The starting design was an 88-residue minibinder, modelled with a strand and a helix lying against its target, phosphopantetheine adenylyltransferase. All structures and outcomes described here were computed, not measured, and each design was judged at its predicted interface.

Target sequence: MRIAVYPGSFDPITNGHLDIIERAAELFDRLIVAIAKNPMKKPLFTLEERLDMLRETLKYYPNIEIDSFEGLTVNYLKAKNAQVIIRGLRAISDFENEFMMALTNKKLVPWVETIFLMTKAEYSFISSSAVKEVAMYGGCLKGLVPEYVELKLREKFQKEGC

Starting binder sequence: QLYRIVEIEVIFTKNPDGTTTITIIITTIDENGVETEIEIEEYDTDLTLEEVLDSPELTEILKEIIDRLLDSENKPDIIYINFIFKEQ

Predicted complex (target, then binder):
Amino acid sequence: MRIAVYPGSFDPITNGHLDIIERAAELFDRLIVAIAKNPMKKPLFTLEERLDMLRETLKYYPNIEIDSFEGLTVNYLKAKNAQVIIRGLRAISDFENEFMMALTNKKLVPWVETIFLMTKAEYSFISSSAVKEVAMYGGCLKGLVPEYVELKLREKFQKEGC
Amino acid sequence: QLYRIVEIEVIFTKNPDGTTTITIIITTIDENGVETEIEIEEYDTDLTLEEVLDSPELTEILKEIIDRLLDSENKPDIIYINFIFKEQ
Repeated sequence: MRIAVYPGSFDPITNGHLDIIERAAELFDRLIVAIAKNPMKKPLFTLEERLDMLRETLKYYPNIEIDSFEGLTVNYLKAKNAQVIIRGLRAISDFENEFMMALTNKKLVPWVETIFLMTKAEYSFISSSAVKEVAMYGGCLKGLVPEYVELKLREKFQKEGC
Repeated sequence: QLYRIVEIEVIFTKNPDGTTTITIIITTIDENGVETEIEIEEYDTDLTLEEVLDSPELTEILKEIIDRLLDSENKPDIIYINFIFKEQ
């Protein structure tokens, strides 16, 4: 049984994340979409708000588990009996950081594997940061995030978009 | 759903003299699951494994490989990278 973990802040989940999640769910027996808590960052959405958005967005995928963790991703993989870390790759400029993370994880836990899924061109410009900026200024969120996430962004900023 | 996949295996072999050989195997798999191409690159270094892993040259080699793959007309949907540590 091959279990993969897709870690991230998901603040919020975007259509770029969803593209990666859907493809990863096809490749593994189980996929854990996991919020990696970062105590050095202040997210827009609370942990519970992010978990709620993940659960609602992903509720019809029978092999997806939603979770959160703090600390090293490889320790989380050990705890979940998972073997693979999923990463999205939007552009070559992301590769240096992703490579160093993958190498560091492999040094810590020699059996861990990292798989990069290439973001489809139509989603390559979508990030949680870009989405939050669009929402903050009342811009159109269509095509950027799932419908439930759009609703939560509109509620958070109390603004109408398109 | 069938994906175009590139598998990159980066093999670090610790030689008896303490130096490291880097072997990079690039396997292209088409949407039908057929291996269409295998490329093998090998780099003998005077470096220990720790020195190789800290080396900017390794990062640059992999970056050039990834950049070439992303610029192709048959750009992969998935790039699978695995690091393998061996001793001779």

The binder's fourth strand ran beside a target strand, with backbone hydrogen bonds from binder I79 to target F116 and from binder D77, in the preceding loop, to target M118. The binder's second helix covered a largely hydrophobic helical face formed by target I92, F95, E96 and F99. At the edges, its first helix reached target L103 and K107, and its N-terminal loop reached target R23, E26 and L27. Each mutant changed the binder alone and was compared with the incumbent, the best design up to that point.

The first mutant was D54F+F85M. D54, in the first helix, had formed a salt bridge with target K107, while F85, on the fourth strand, had rested against target K106. Predicted affinity decreased, and the mutant could not be placed reliably on the target. Trading a charge pair for an exposed ring may have been costly, but the two changes could not be separated.

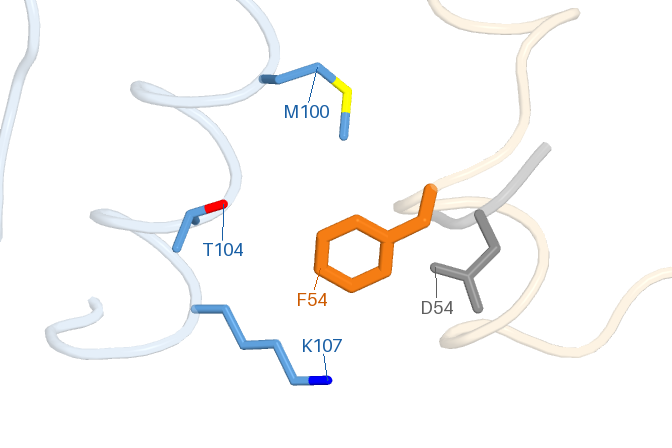
D54F is shown with target M100, T104 and K107, with the old side chain in gray, the new one in orange and target residues in blue. Here and below, any dashes link polar atoms that lie close in one sampled model; some don't hold up in repeat predictions, and the text doesn't count them.

Y3F removed the hydroxyl from a loop tyrosine that had touched target R23 and L27 and hydrogen-bonded to target E26. The mutant ranked about the same, so the incumbent stayed. F3 retained only the L27 contact, suggesting that the hydrogen bond at this edge contributed little.

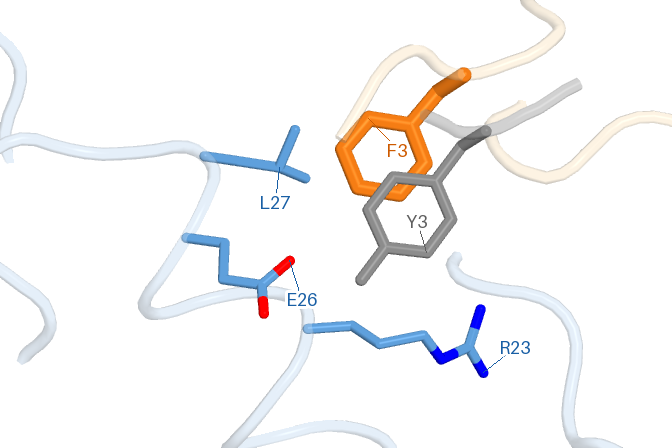
Y3F is shown beside target R23, E26 and L27.

Y3L+L53I altered that tyrosine along with a first-helix leucine that had leaned on target L103 and K107. The predicted effect was negative. L3 made no lasting contact, I53 reached only L103, and binder D67 lost touch with target I92. Thinner coverage at both edges was a plausible cause.

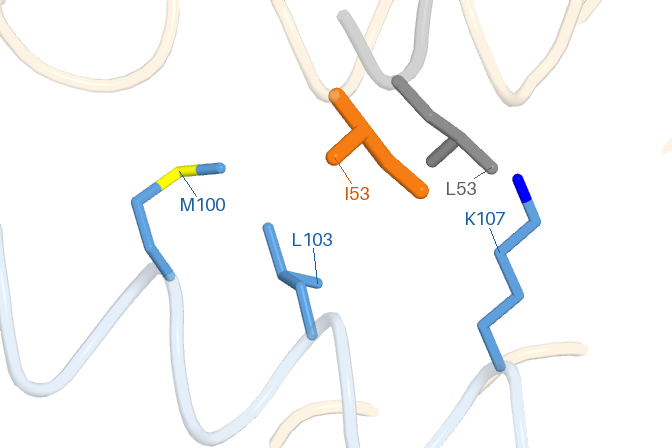
L53I is shown with target M100, L103 and K107.

N82K+F85W changed fourth-strand neighbors of target K106, which N82 had hydrogen-bonded and F85 had lain against. Predicted affinity was essentially unchanged, and the pair was not kept. K82 merely grazed target E113, while W85 stayed on K106. Binder Y3 gained packing against target E26, and binder F83 lost it against target A102. This end of the strand seemed tolerant, although opposing effects could have cancelled.

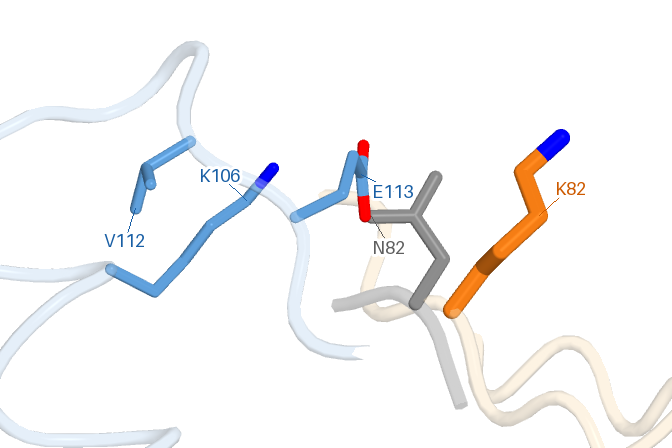
N82K is shown with target K106, V112 and E113.

In I66V+F83N, the second helix's I66 had covered target I92 and F95. The fourth strand's F83 had sat among target F99, A102 and K106, with its backbone hydrogen-bonded to K106. The pair ranked worse and yielded no dependable pose. Both changes removed nonpolar surface, so either could have loosened the packing.

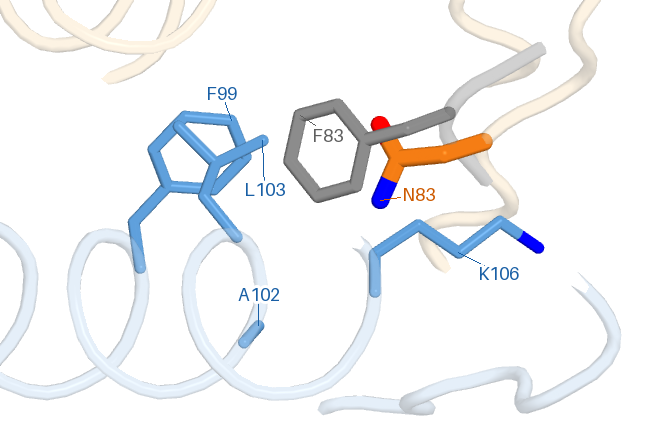
F83N is shown among target F99, A102, L103 and K106.

D77L replaced the loop aspartate whose backbone had hydrogen-bonded to target R23 and M118. It was predicted to impair binding severely, and the binder's position became uncertain. Backbone bonds do not directly require a particular side chain, so the effect was probably indirect. Aspartate often stabilizes turns, and leucine may have disfavored the loop shape leading into the paired strand.

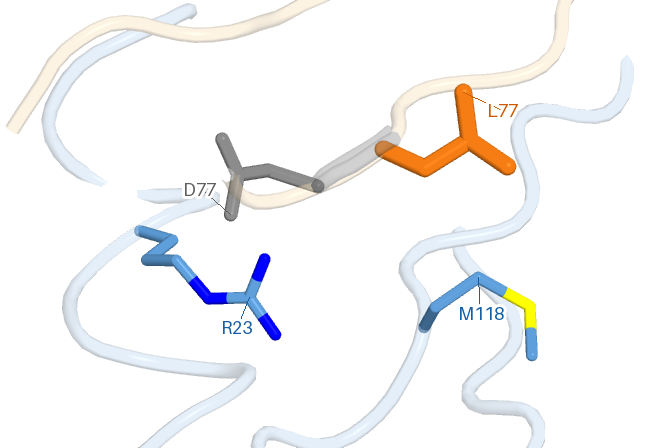
D77L is shown with target R23 and M118.

L62I shifted the branch point of a second-helix side chain that had packed against target F95 and F99. The predicted effect was neutral, and leucine was retained. I62 touched the same rings, which apparently accepted either aliphatic shape.

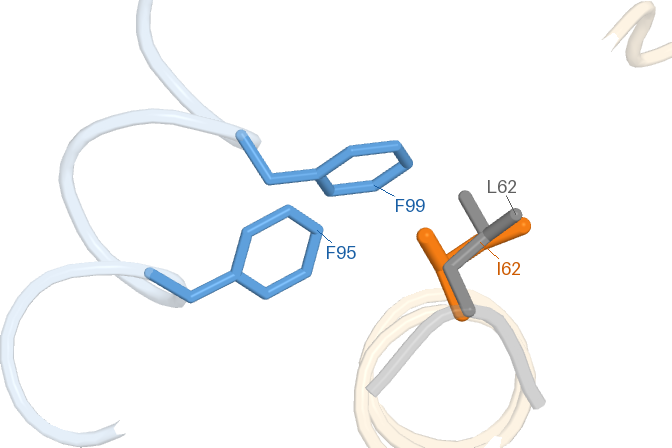
L62I is shown against target F95 and F99.

L53E+I81L combined a change in the first helix, where L53 had contacted target L103 and K107, with one in the fourth strand, where I81 had contacted target F95 and F116. Predicted affinity increased, and this mutant became the incumbent. E53 packed against K107 and formed a salt bridge with it. L81 kept the F116 contact and made a backbone hydrogen bond to target T114, while binder I79 gained packing on F116. Both charge pairing and longer strand pairing could have helped, and neither change was tested alone.

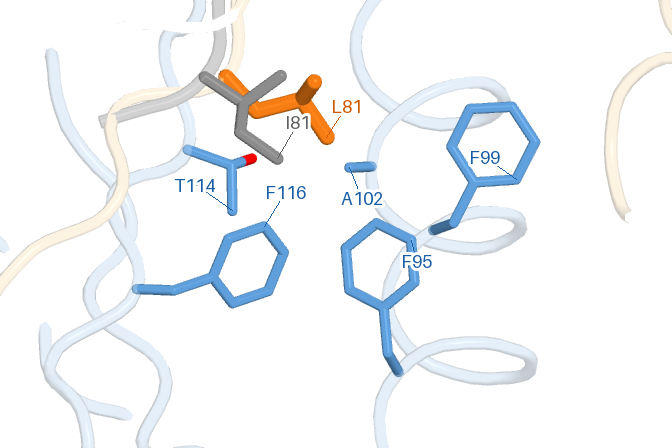
I81L is shown with target F95, F99, A102, T114 and F116.

I66T put a smaller, polar residue in the second helix, where isoleucine had covered target I92 and F95. The mutant ranked far better and took over as the incumbent, carrying L53E+I81L with it. T66 packed against target E96 and hydrogen-bonded to it, while binder K63 gave up its salt bridge to E96 and binder D67 left I92. New hydrophobic contacts also appeared, from binder I8 to target F95, binder V10 to target F99 and binder L58 to target M100. The hydroxyl suited the neighboring carboxylate, and the wider rearrangement suggested that the binder had settled differently, drawing its first strand into the interface.

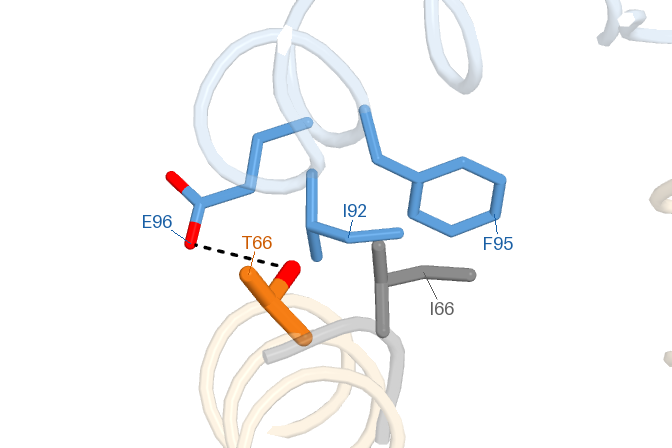
I66T is shown with target I92, F95 and E96.

L81Q introduced an amide into the fourth strand. In the new incumbent, L81 had packed against target F99 and F116, with its backbone bonded to target T114. Predicted affinity fell sharply. Q81 kept only the F116 contact, and a new contact between binder F12 and target L103 did not compensate. A polar group was probably a poor match for these aromatic surroundings.

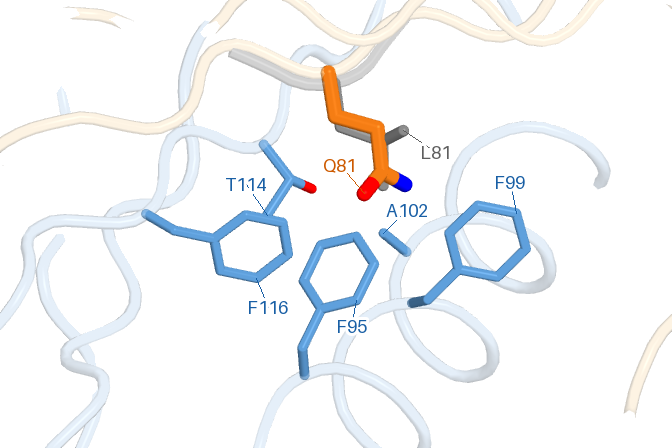
L81Q is shown with target F95, F99, A102, T114 and F116.

L70F+F83W enlarged two hydrophobic residues. L70, in the second helix, had touched target I92, and F83 had nestled among target F99, A102, L103 and K106. The predicted effect was strongly negative. F70 spread across target A91, I92, F95 and M118, W83 kept the same partners, and binder T66 reached F95. However, binder I8 lost F95 and binder L69 lost I92. The extra bulk may have displaced neighboring side chains, so touching more of the target did not mean fitting it better.

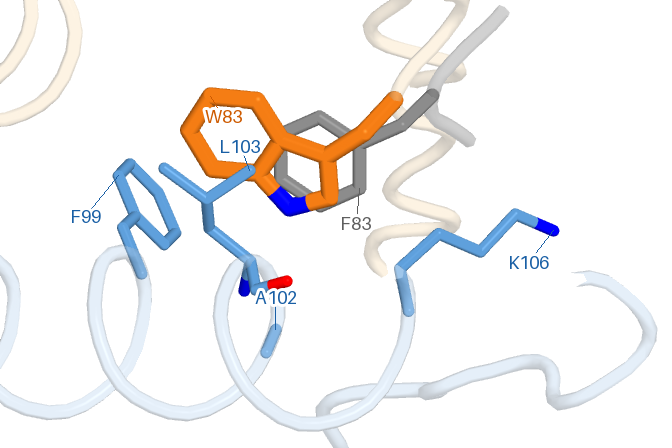
F83W is shown with target F99, A102, L103 and K106.

L62R+F83W paired the same tryptophan change with an arginine in the second helix, where L62 had by then been lying against target F99 and M100. This mutant ranked far worse, with no trustworthy pose. Burying a charge against that nonpolar patch would be expected to cost binding, though the tryptophan could have shared responsibility.

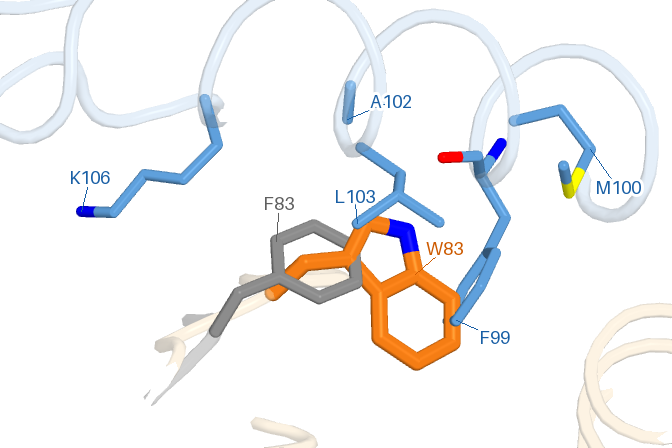
F83W is shown with target F99, M100, A102, L103 and K106, with the mutant superimposed on the incumbent's pose.

In V10R+F85L, the first strand's V10 had contacted target F99, while F85 had only brushed target L103, K106 and K107. The pair was predicted to impair binding greatly, and no convincing arrangement of the complex emerged. A long, charged side chain beside F99 seemed the likelier problem, given how little F85 touched, but this was not isolated.

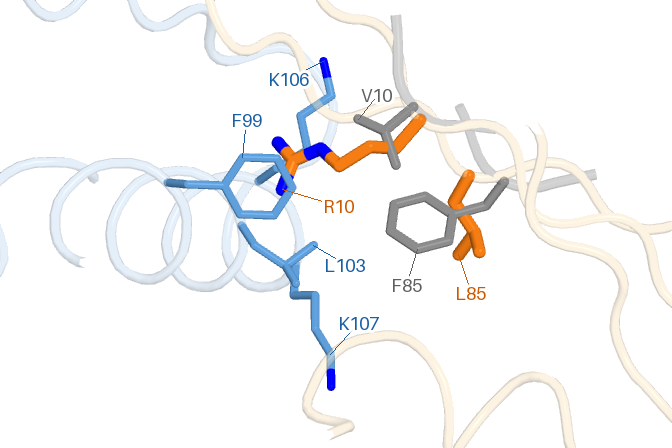
V10R+F85L is shown with target F99, L103, K106 and K107, with the mutant superimposed on the incumbent's pose.

L70K+L81A replaced the leucine on target I92 and the leucine that had contacted target F99, F116 and T114. Predicted affinity decreased. K70 still lay against I92, but A81 kept only F99, losing the F116 packing and the backbone bond to T114. Binder L69 left target F95, while binder F12 and Y80 gained target L103 and E113, respectively. Alanine probably underfilled its site, although the lysine may also have contributed.

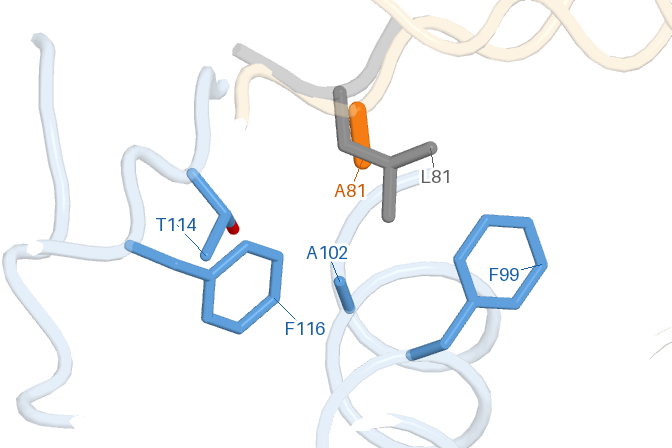
L81A is shown with target F99, A102, T114 and F116.

F83W was also made on its own, at the site lined by target F99, A102, L103 and K106. It ranked worse. W83 kept all those partners, but binder V10 lost its contact with F99, hinting that the larger ring crowded the shared patch. The decline was smaller than in either double mutant containing F83W, suggesting that L70F and L62R had each added a penalty.

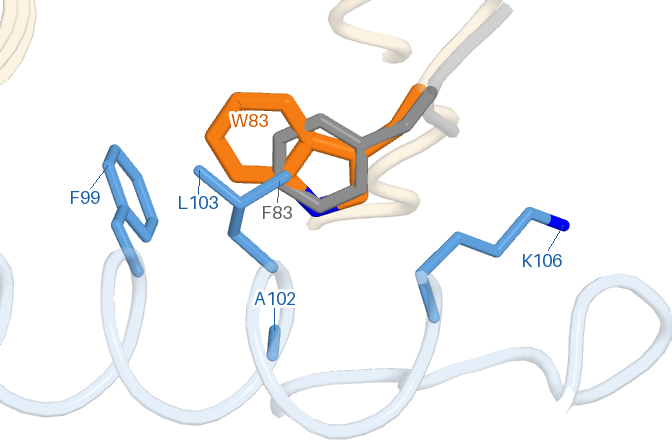
F83W is shown among target F99, A102, L103 and K106.

D77N removed the charge from the loop residue whose backbone had bonded to target M118. Predicted affinity held steady, and the incumbent remained. N77 preserved the bond. Set beside D77L, which was made on the starting design, this suggested that the loop needed a small, polar, turn-friendly residue more than a negative charge.

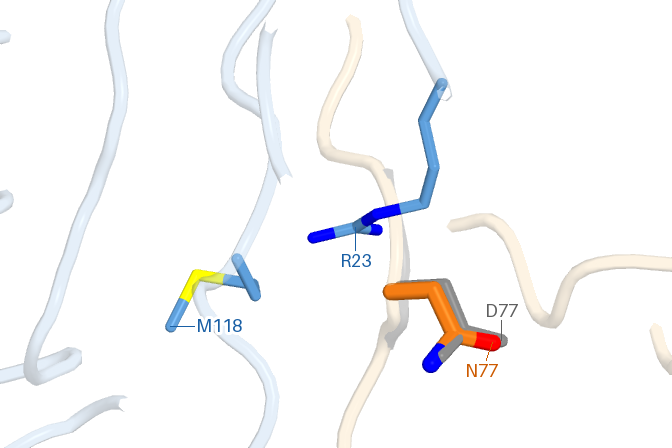
D77N is shown with target R23 and M118.

The best design overall was L53E+I66T+I81L. It ranked far better than the starting design, and its interface was predicted with confidence.

Final binder sequence: QLYRIVEIEVIFTKNPDGTTTITIIITTIDENGVETEIEIEEYDTDLTLEEVEDSPELTEILKEITDRLLDSENKPDIIYLNFIFKEQ

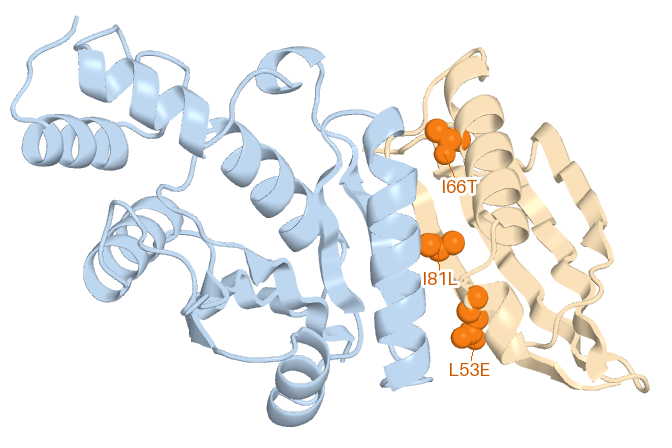
The whole final complex is shown with the target in pale blue, the binder in pale orange and the side chains that differ from the start as orange spheres.

For this target, the predictions favored a binder strand paired with the backbone of target T114, F116 and M118, beside a closely fitted hydrophobic cover over target I92, F95, F99 and M100. Binder I8, V10, L58, L62, L69, L70, I79 and L81 supplied aliphatic packing, with leucine or isoleucine acceptable at 62 and leucine preferred to glutamine at 81. Binder position 83 favored phenylalanine over tryptophan, and position 77 accepted aspartate or asparagine but not leucine.

Polar groups fared best where the target offered a partner: above all threonine at binder position 66 for target E96, and possibly glutamate at 53 for target K107. Binder positions 3, 82 and 85 appeared more forgiving. The predictions argued against polar or charged side chains facing target F99, extra bulk that disturbed neighboring contacts, and changes that shortened the strand pairing.